Nanobody design against a Bacteroidota cupin protein

The target is a cupin domain-containing protein from Bacteroidota. Its site is a patch of β-strands and adjoining loops, where hydrophobic side chains lie beside charged ones.

Target sequence: MRNLILTIGLFTTLMSGTAYAQQSGVTRTDLQRHTIEAAGYETIQARIDLEPGTSVGMHSHPGEEVIYVLEGIFEYQLEGEDPVILKAGEVLFVPAGKNHSAKNIGAVKASELATYIVRKDKPLLLFKK

Starting nanobody (VHH): QVQLVESGGGSVQAGGSLRLSCAASGVTKRISIMGWFRQAPGKQREFVAAILSKPDSTYYADSVKGRFTITRDNAKNTMYLQMDSLKPEDTAVYYCNAQTRNVTLRPEQYWGQGTQVTVSS

Modelled complex:
Amino acid sequence: MRNLILTIGLFTTLMSGTAYAQQSGVTRTDLQRHTIEAAGYETIQARIDLEPGTSVGMHSHPGEEVIYVLEGIFEYQLEGEDPVILKAGEVLFVPAGKNHSAKNIGAVKASELATYIVRKDKPLLLFKK
Amino acid sequence: QVQLVESGGGSVQAGGSLRLSCAASGVTKRISIMGWFRQAPGKQREFVAAILSKPDSTYYADSVKGRFTITRDNAKNTMYLQMDSLKPEDTAVYYCNAQTRNVTLRPEQYWGQGTQVTVSS
């Protein structure tokens, strides 16, 4: 009698393709992604939700990021610049490759709409260190 | 151009109180947010408290909630930080921050020169 062991365990690691949505207190919801006329670039839109007191650590993107704060209040830190506080309805431009972080400084969930203009086939997030 | 002048810093024993003031001058646009940040030696400047131009909207860092109270006198463009139950870890240079809103891509920010707060045990 032969023991037949089905090893499907390697398949479950593919479920982590949304790994950055797994950060504690940080949820990324992909909204749209489109190739654009600029060769080798795409535009991506996502909603990022932060629970109170949570942050996204210093990171960069392979292109520009345009931020619109949907709700709540954030502290944004661009590397080498002073921090800025942005409330709902306010905007921030992040230059290509600029390291930056975001923190929910409020007592309720905060959300931003992020629009990226980035190189295709590069990781969207490159965390510092 | 907006200029910010802090006052009220000093030395106090743990458990004591201090009241910081920040007066804004040269204001040609409405200041939409005022706040306090602090920086201890060798550390990054960190958020302490903020108040929107409407006084009912205040925000605090977790480390100061329940001990610090931010208020604003919009007519005088002056902000206050009442600091109670002070701890040695509150020792830092405290910076006043003001932000104006316009049509630019990000708010225009103004900073004071800082005022030292020292809390001894």

Numbering is sequential along each chain, not an antibody scheme. All structures and outcomes here are computed, and none is measured in the lab.

At the start, binder I33, F37, F47 and Q99 gather around target I85. Binder R45, R101 and R106 form salt bridges with target D82, E90 and E81, respectively. Each step modifies the running best, initially this design, and is compared with it.

1. Y59W makes predicted binding far weaker. The CDR2 tyrosine rests against target I73, whereas the tryptophan variant has no reliably placed complex. The larger indole may fit this spot poorly. The starting design is kept.

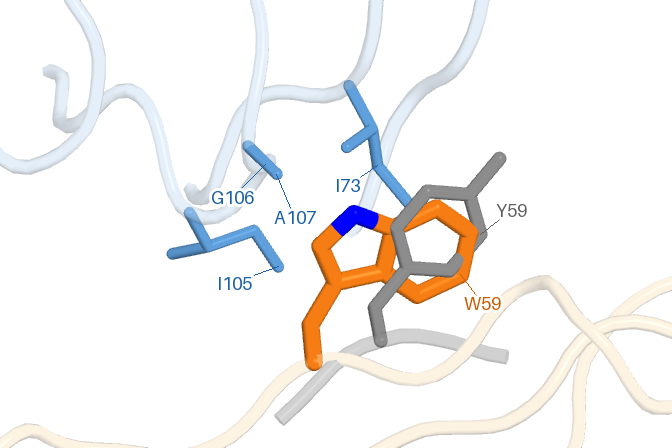
Y59W beside target I73, I105 and G106, with the old side chain gray, the new one orange and target residues blue. These views use one predicted model apiece and draw its polar contacts as dashes; the text follows the consensus of the predictions, so the two can differ.

2. L52F+L105K+R106H is disfavored by the calculation. Beforehand, L52 in CDR2 lies against target K87, while in CDR3 L105 grazes target V91 and L92 and R106 pairs with target E81. Mostly uncharged histidine would be a poor partner for that glutamate, but the variant's pose is uncertain and the cause is unresolved. The set is dropped.

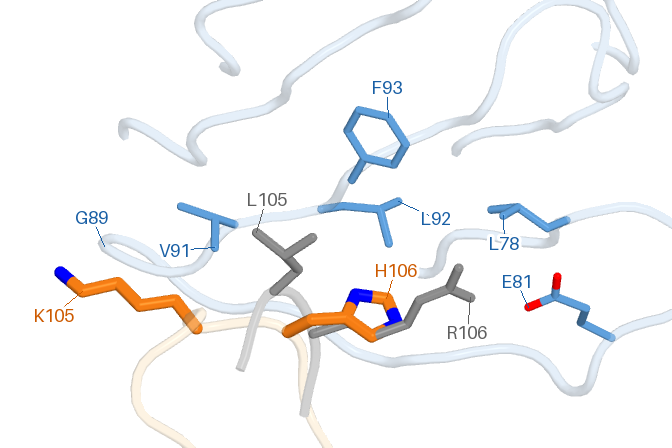
L105K and R106H laid onto the earlier design's pose, near target E81, V91 and L92.

3. Y59F+L105F+R106N gives a poorer predicted binder. It removes the hydroxyl from the ring at target I73, adds bulk near target V91 and gives up the charge that pairs with target E81. Without a dependable pose, the new contacts are unknown. The starting design remains the running best.

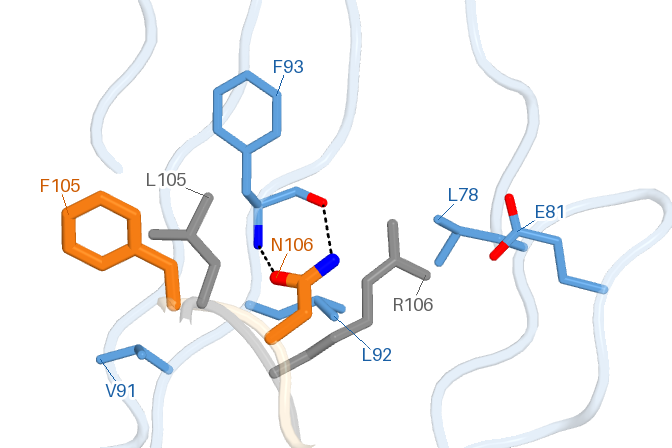
R106N and L105F with target E81, V91, L92 and F93.

4. S32D is predicted to boost binding. The CDR1 serine has no lasting contact, whereas aspartate forms a salt bridge with target K87. It also lies near the like charge of target E90, but the attraction apparently outweighs that repulsion. D32 is carried forward.

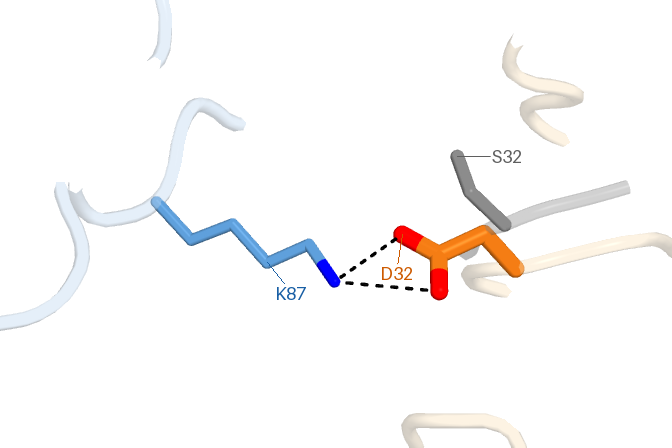
S32D next to target K87.

5. I33L+R101H+P107W leaves predicted binding about the same. In CDR1, leucine covers target I85 as isoleucine does. In CDR3, H101 loses the salt bridge to target E90, while W107 keeps contact with target L86, reaches target V84 and hydrogen-bonds to the backbone of target V91. Gains and losses may cancel, and the running best is unchanged.

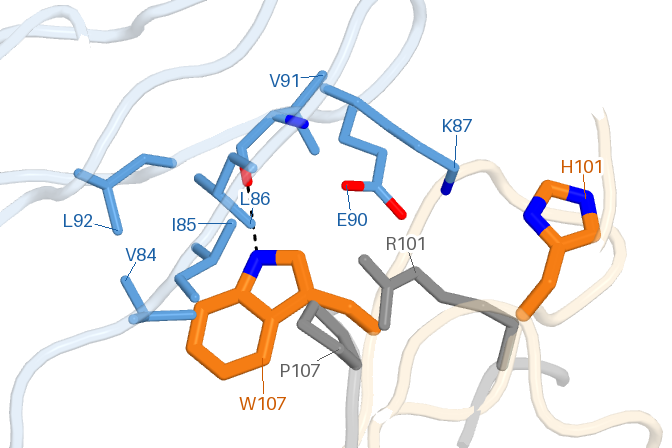
P107W and R101H among target V84, L86, E90 and V91.

6. I33Y+Y59F+R101Y+L105V is far inferior by the score. Tyrosines replace both the isoleucine on target I85 and the arginine paired with target E90, alongside smaller changes near target I73 and V91. The new rings could crowd the interface, though the variant cannot be placed well enough to tell. None is retained.

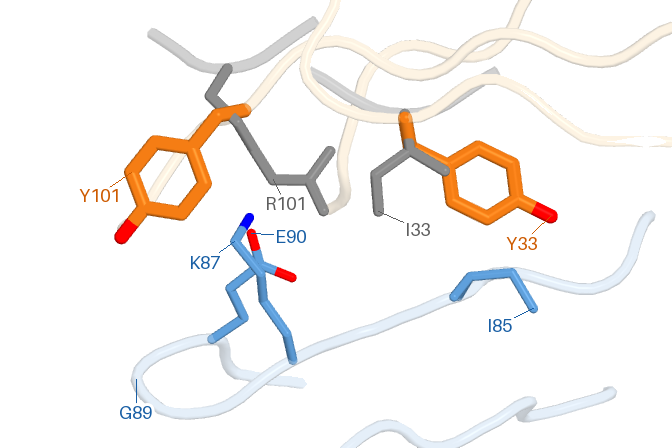
R101Y and I33Y near target I85, K87 and E90.

7. R101K+L105G+P107V yields a better predicted binder. In CDR3, V107 touches both target L86 and E90, where proline meets only the leucine. K101 still leans on target E90 but loses the salt bridge and sits near the positive target K87. G105, like the leucine before it, only brushes target V91. Valine's broader packing or glycine's flexibility may help, but their effects are not separated. All three enter the running best.

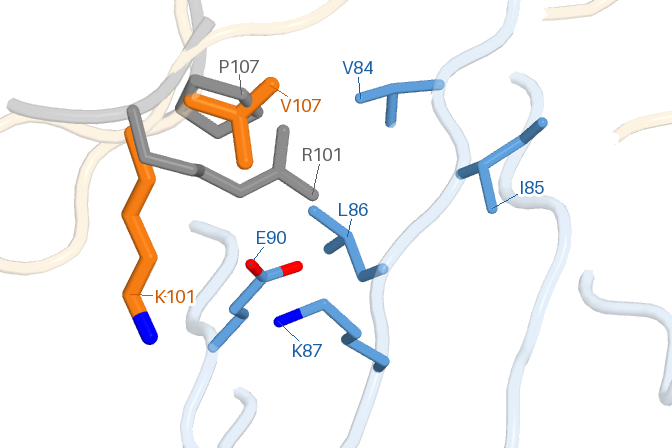
R101K and P107V with target L86, K87 and E90.

8. D32Y+L52M+Q99F+G105H is predicted to diminish binding sharply. Y32 lacks the charge that pairs with target K87, and F99 lacks the amide suited to bonding with the backbone of target I85. The other substitutions fall beside target K87 and V91. The polar losses are plausible causes, but no trustworthy pose confirms them. The set is discarded.

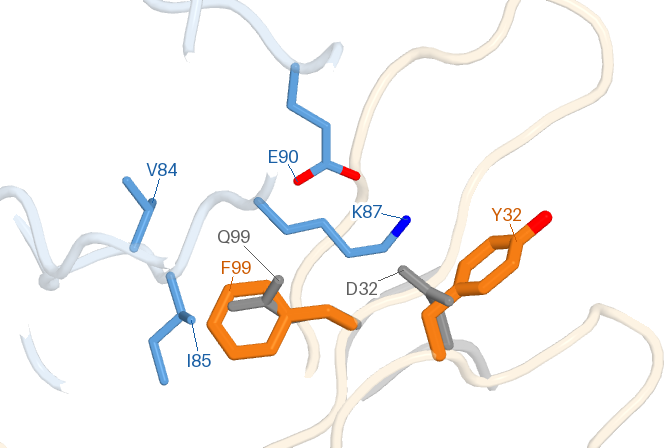
D32Y and Q99F beside target I85, K87 and E90.

9. Y59M is neither favored nor disfavored by the calculation. Methionine keeps the contact with target I73 and trades target G106 for target I105. A flexible, nonpolar chain seems to serve about as well as the tyrosine ring. The running best keeps Y59.

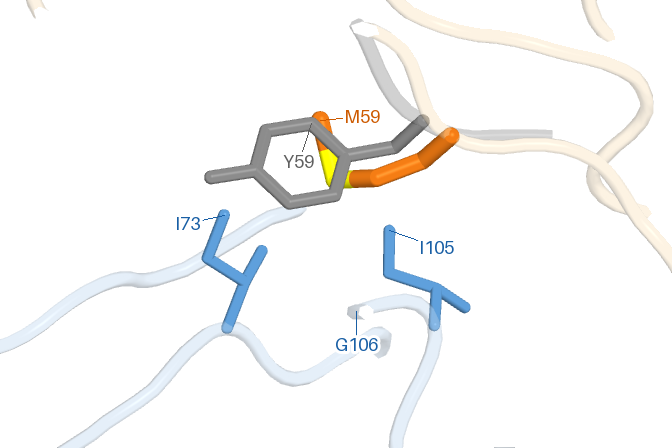
Y59M with target I73, I105 and G106.

10. With R30S+Y59M+Q99N, predicted binding is stronger. Binder position 30 in CDR1 has no stable contact before or after, and M59 again meets target I73 and I105. The shorter N99 in CDR3 keeps the hydrogen bond to the backbone of target I85 but no longer packs there. Elsewhere, binder D32 settles against target K87, binder L52 reaches target I73, and binder G105 gains a backbone-to-backbone hydrogen bond with target V91. Since Y59M alone is neutral, the gain probably involves the other substitutions, perhaps through a closer fit. All three are adopted.

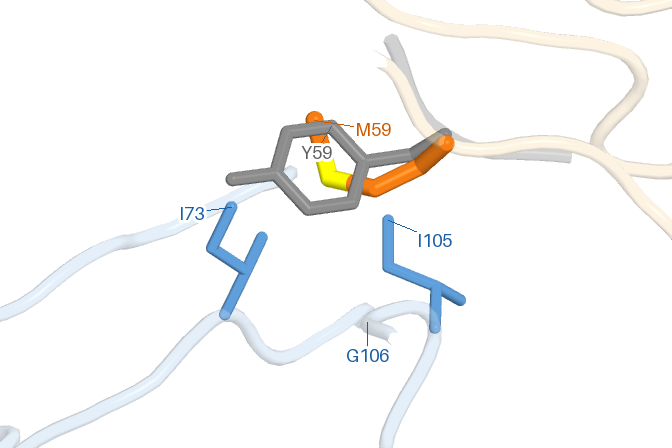
Y59M alongside target I73, I105 and G106.

11. D32E+R106S+Q109I produces a much poorer predicted binder. E32 preserves the salt bridge with target K87, but S106 loses the contact that arginine now makes with target V91. In CDR3, I109 still touches target V84 but cannot supply glutamine's hydrogen bond to the backbone of target P83. Binder G105 also loses its backbone bond. These missing links may explain the decline, despite new packing by binder R45 and F47. The running best stands.

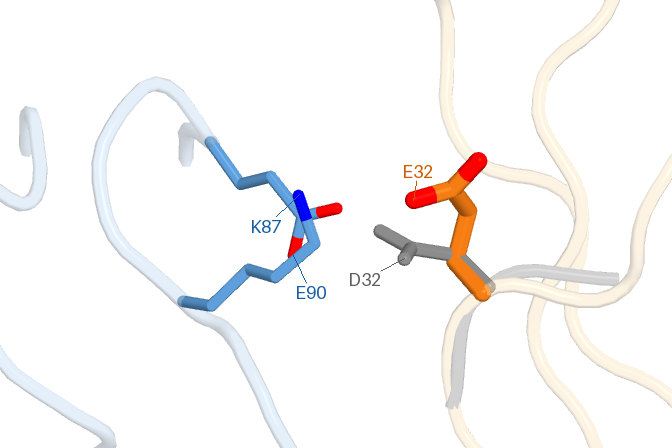
D32E near target K87 and E90.

12. I33P+L52T+V107P is strongly disfavored by the calculation. P33 retains contact with target I85 and K87, but T52 hardly reaches target I73, and P107 holds target L86 while losing target E90. The backbone of binder S53 gains a hydrogen bond to target K87, as binder G105 loses its bond to target V91. Thinner packing and proline's constraints on the loops could both contribute. Nothing is carried forward.

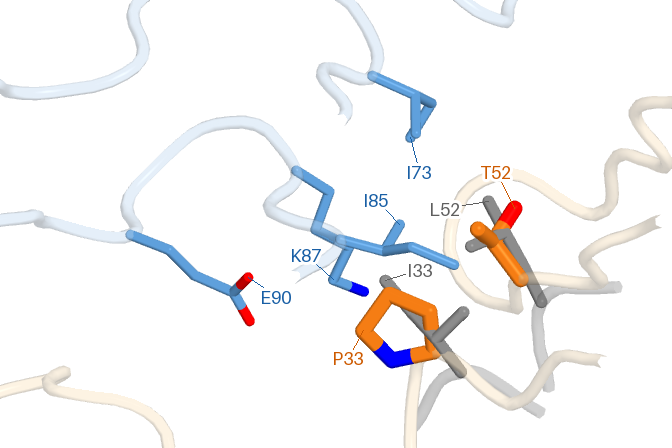
I33P and L52T with target I73, I85 and K87.

13. G105K is inferior by the score. Lysine keeps the backbone bond with target V91 and adds packing on that residue, while binder L52 loses touch with target I73. The contacts do not clearly explain the result, though the loop may benefit from glycine's backbone freedom. G105 stays.

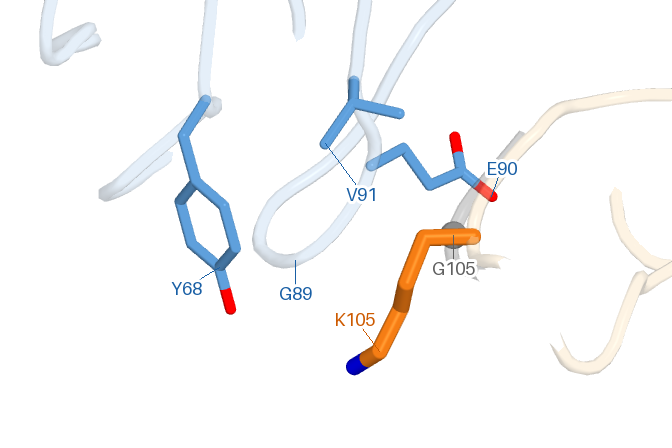
G105K beside target Y68, G89, E90 and V91.

14. I33L+P55E+D56G+R106Q is superior by the score. L33 stays on target I85 but leaves target K87, and Q106 only skims target V91, where arginine packs. Binder positions 55 and 56 in CDR2 make no consistent contact in either form. Framework R45 gains contact with target P83, but the contacts offer little explanation overall. This variant becomes the running best.

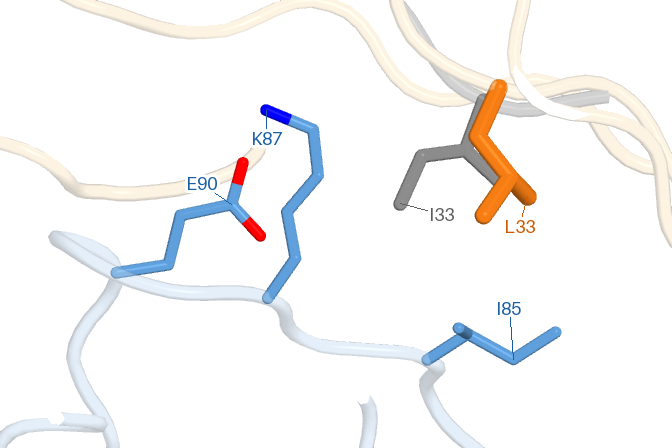
I33L with target I85, K87 and E90.

15. L52F+M59Y+N99R weakens predicted binding. F52 adds target I73 to leucine's contact with target K87, and Y59 keeps target I73 while exchanging target I105 for G106. R99 maintains the bond to the backbone of target I85 and gains a salt bridge with target E90, but approaches the positive target K87. Binder V107 also loses its hold on target E90. Repulsion or crowding may outweigh the added contacts, and the set is rejected.

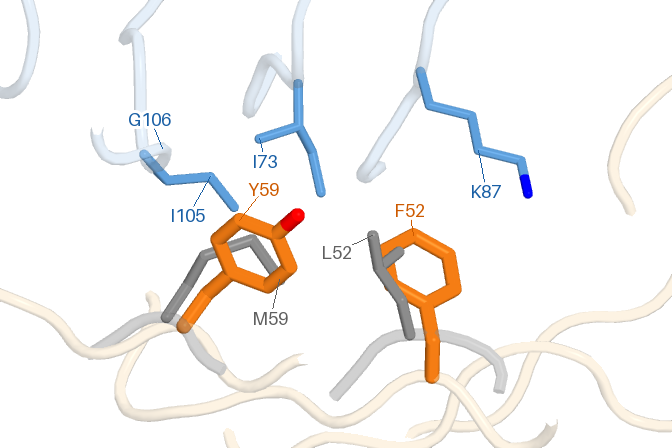
M59Y and L52F near target I73, K87, I105 and G106.

The overall best is the design from step 14, a far better predicted binder than the start. It carries R30S+S32D+I33L+P55E+D56G+Y59M+Q99N+R101K+L105G+R106Q+P107V, and its interface is modelled with confidence.

Final sequence: QVQLVESGGGSVQAGGSLRLSCAASGVTKSIDLMGWFRQAPGKQREFVAAILSKEGSTMYADSVKGRFTITRDNAKNTMYLQMDSLKPEDTAVYYCNANTKNVTGQVEQYWGQGTQVTVSS

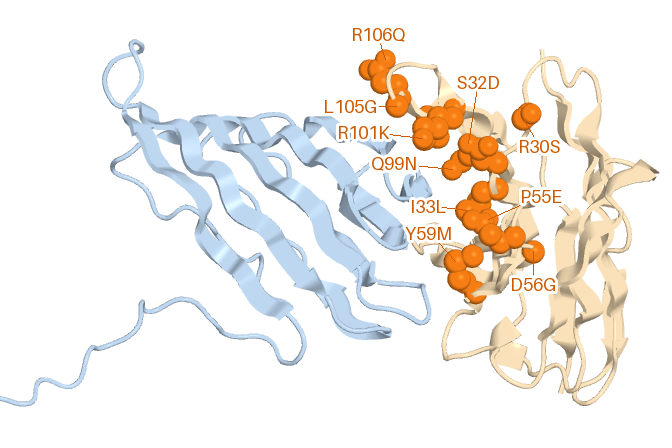
The whole final complex, with the target pale blue, the binder pale orange and side chains that differ from the start as orange spheres.

The predictions favor a hydrophobic cover over target I85, supplied by binder L33, F37 and F47. Around it, binder L52 meets target K87, methionine or tyrosine at binder position 59 meets target I73, and binder V107 meets target L86 and E90. Framework R45 and W111 hold target D82 and P83, with the arginine forming a salt bridge.

Among polar groups, the clearest preference is aspartate at binder position 32, facing target K87, the only gain isolated by a single substitution. The favored design also has amides at binder N99 and Q109 that bond to the target backbone at I85 and P83, and glycine at binder position 105. Binder K101 rests on target E90, where a salt bridge appears dispensable.

The calculation disfavors binder W59 and K105 individually. It also disfavors combinations that replace binder L52 or Q109, put tyrosine or proline at position 33, or put phenylalanine or arginine at position 99, although the share of each substitution is unknown.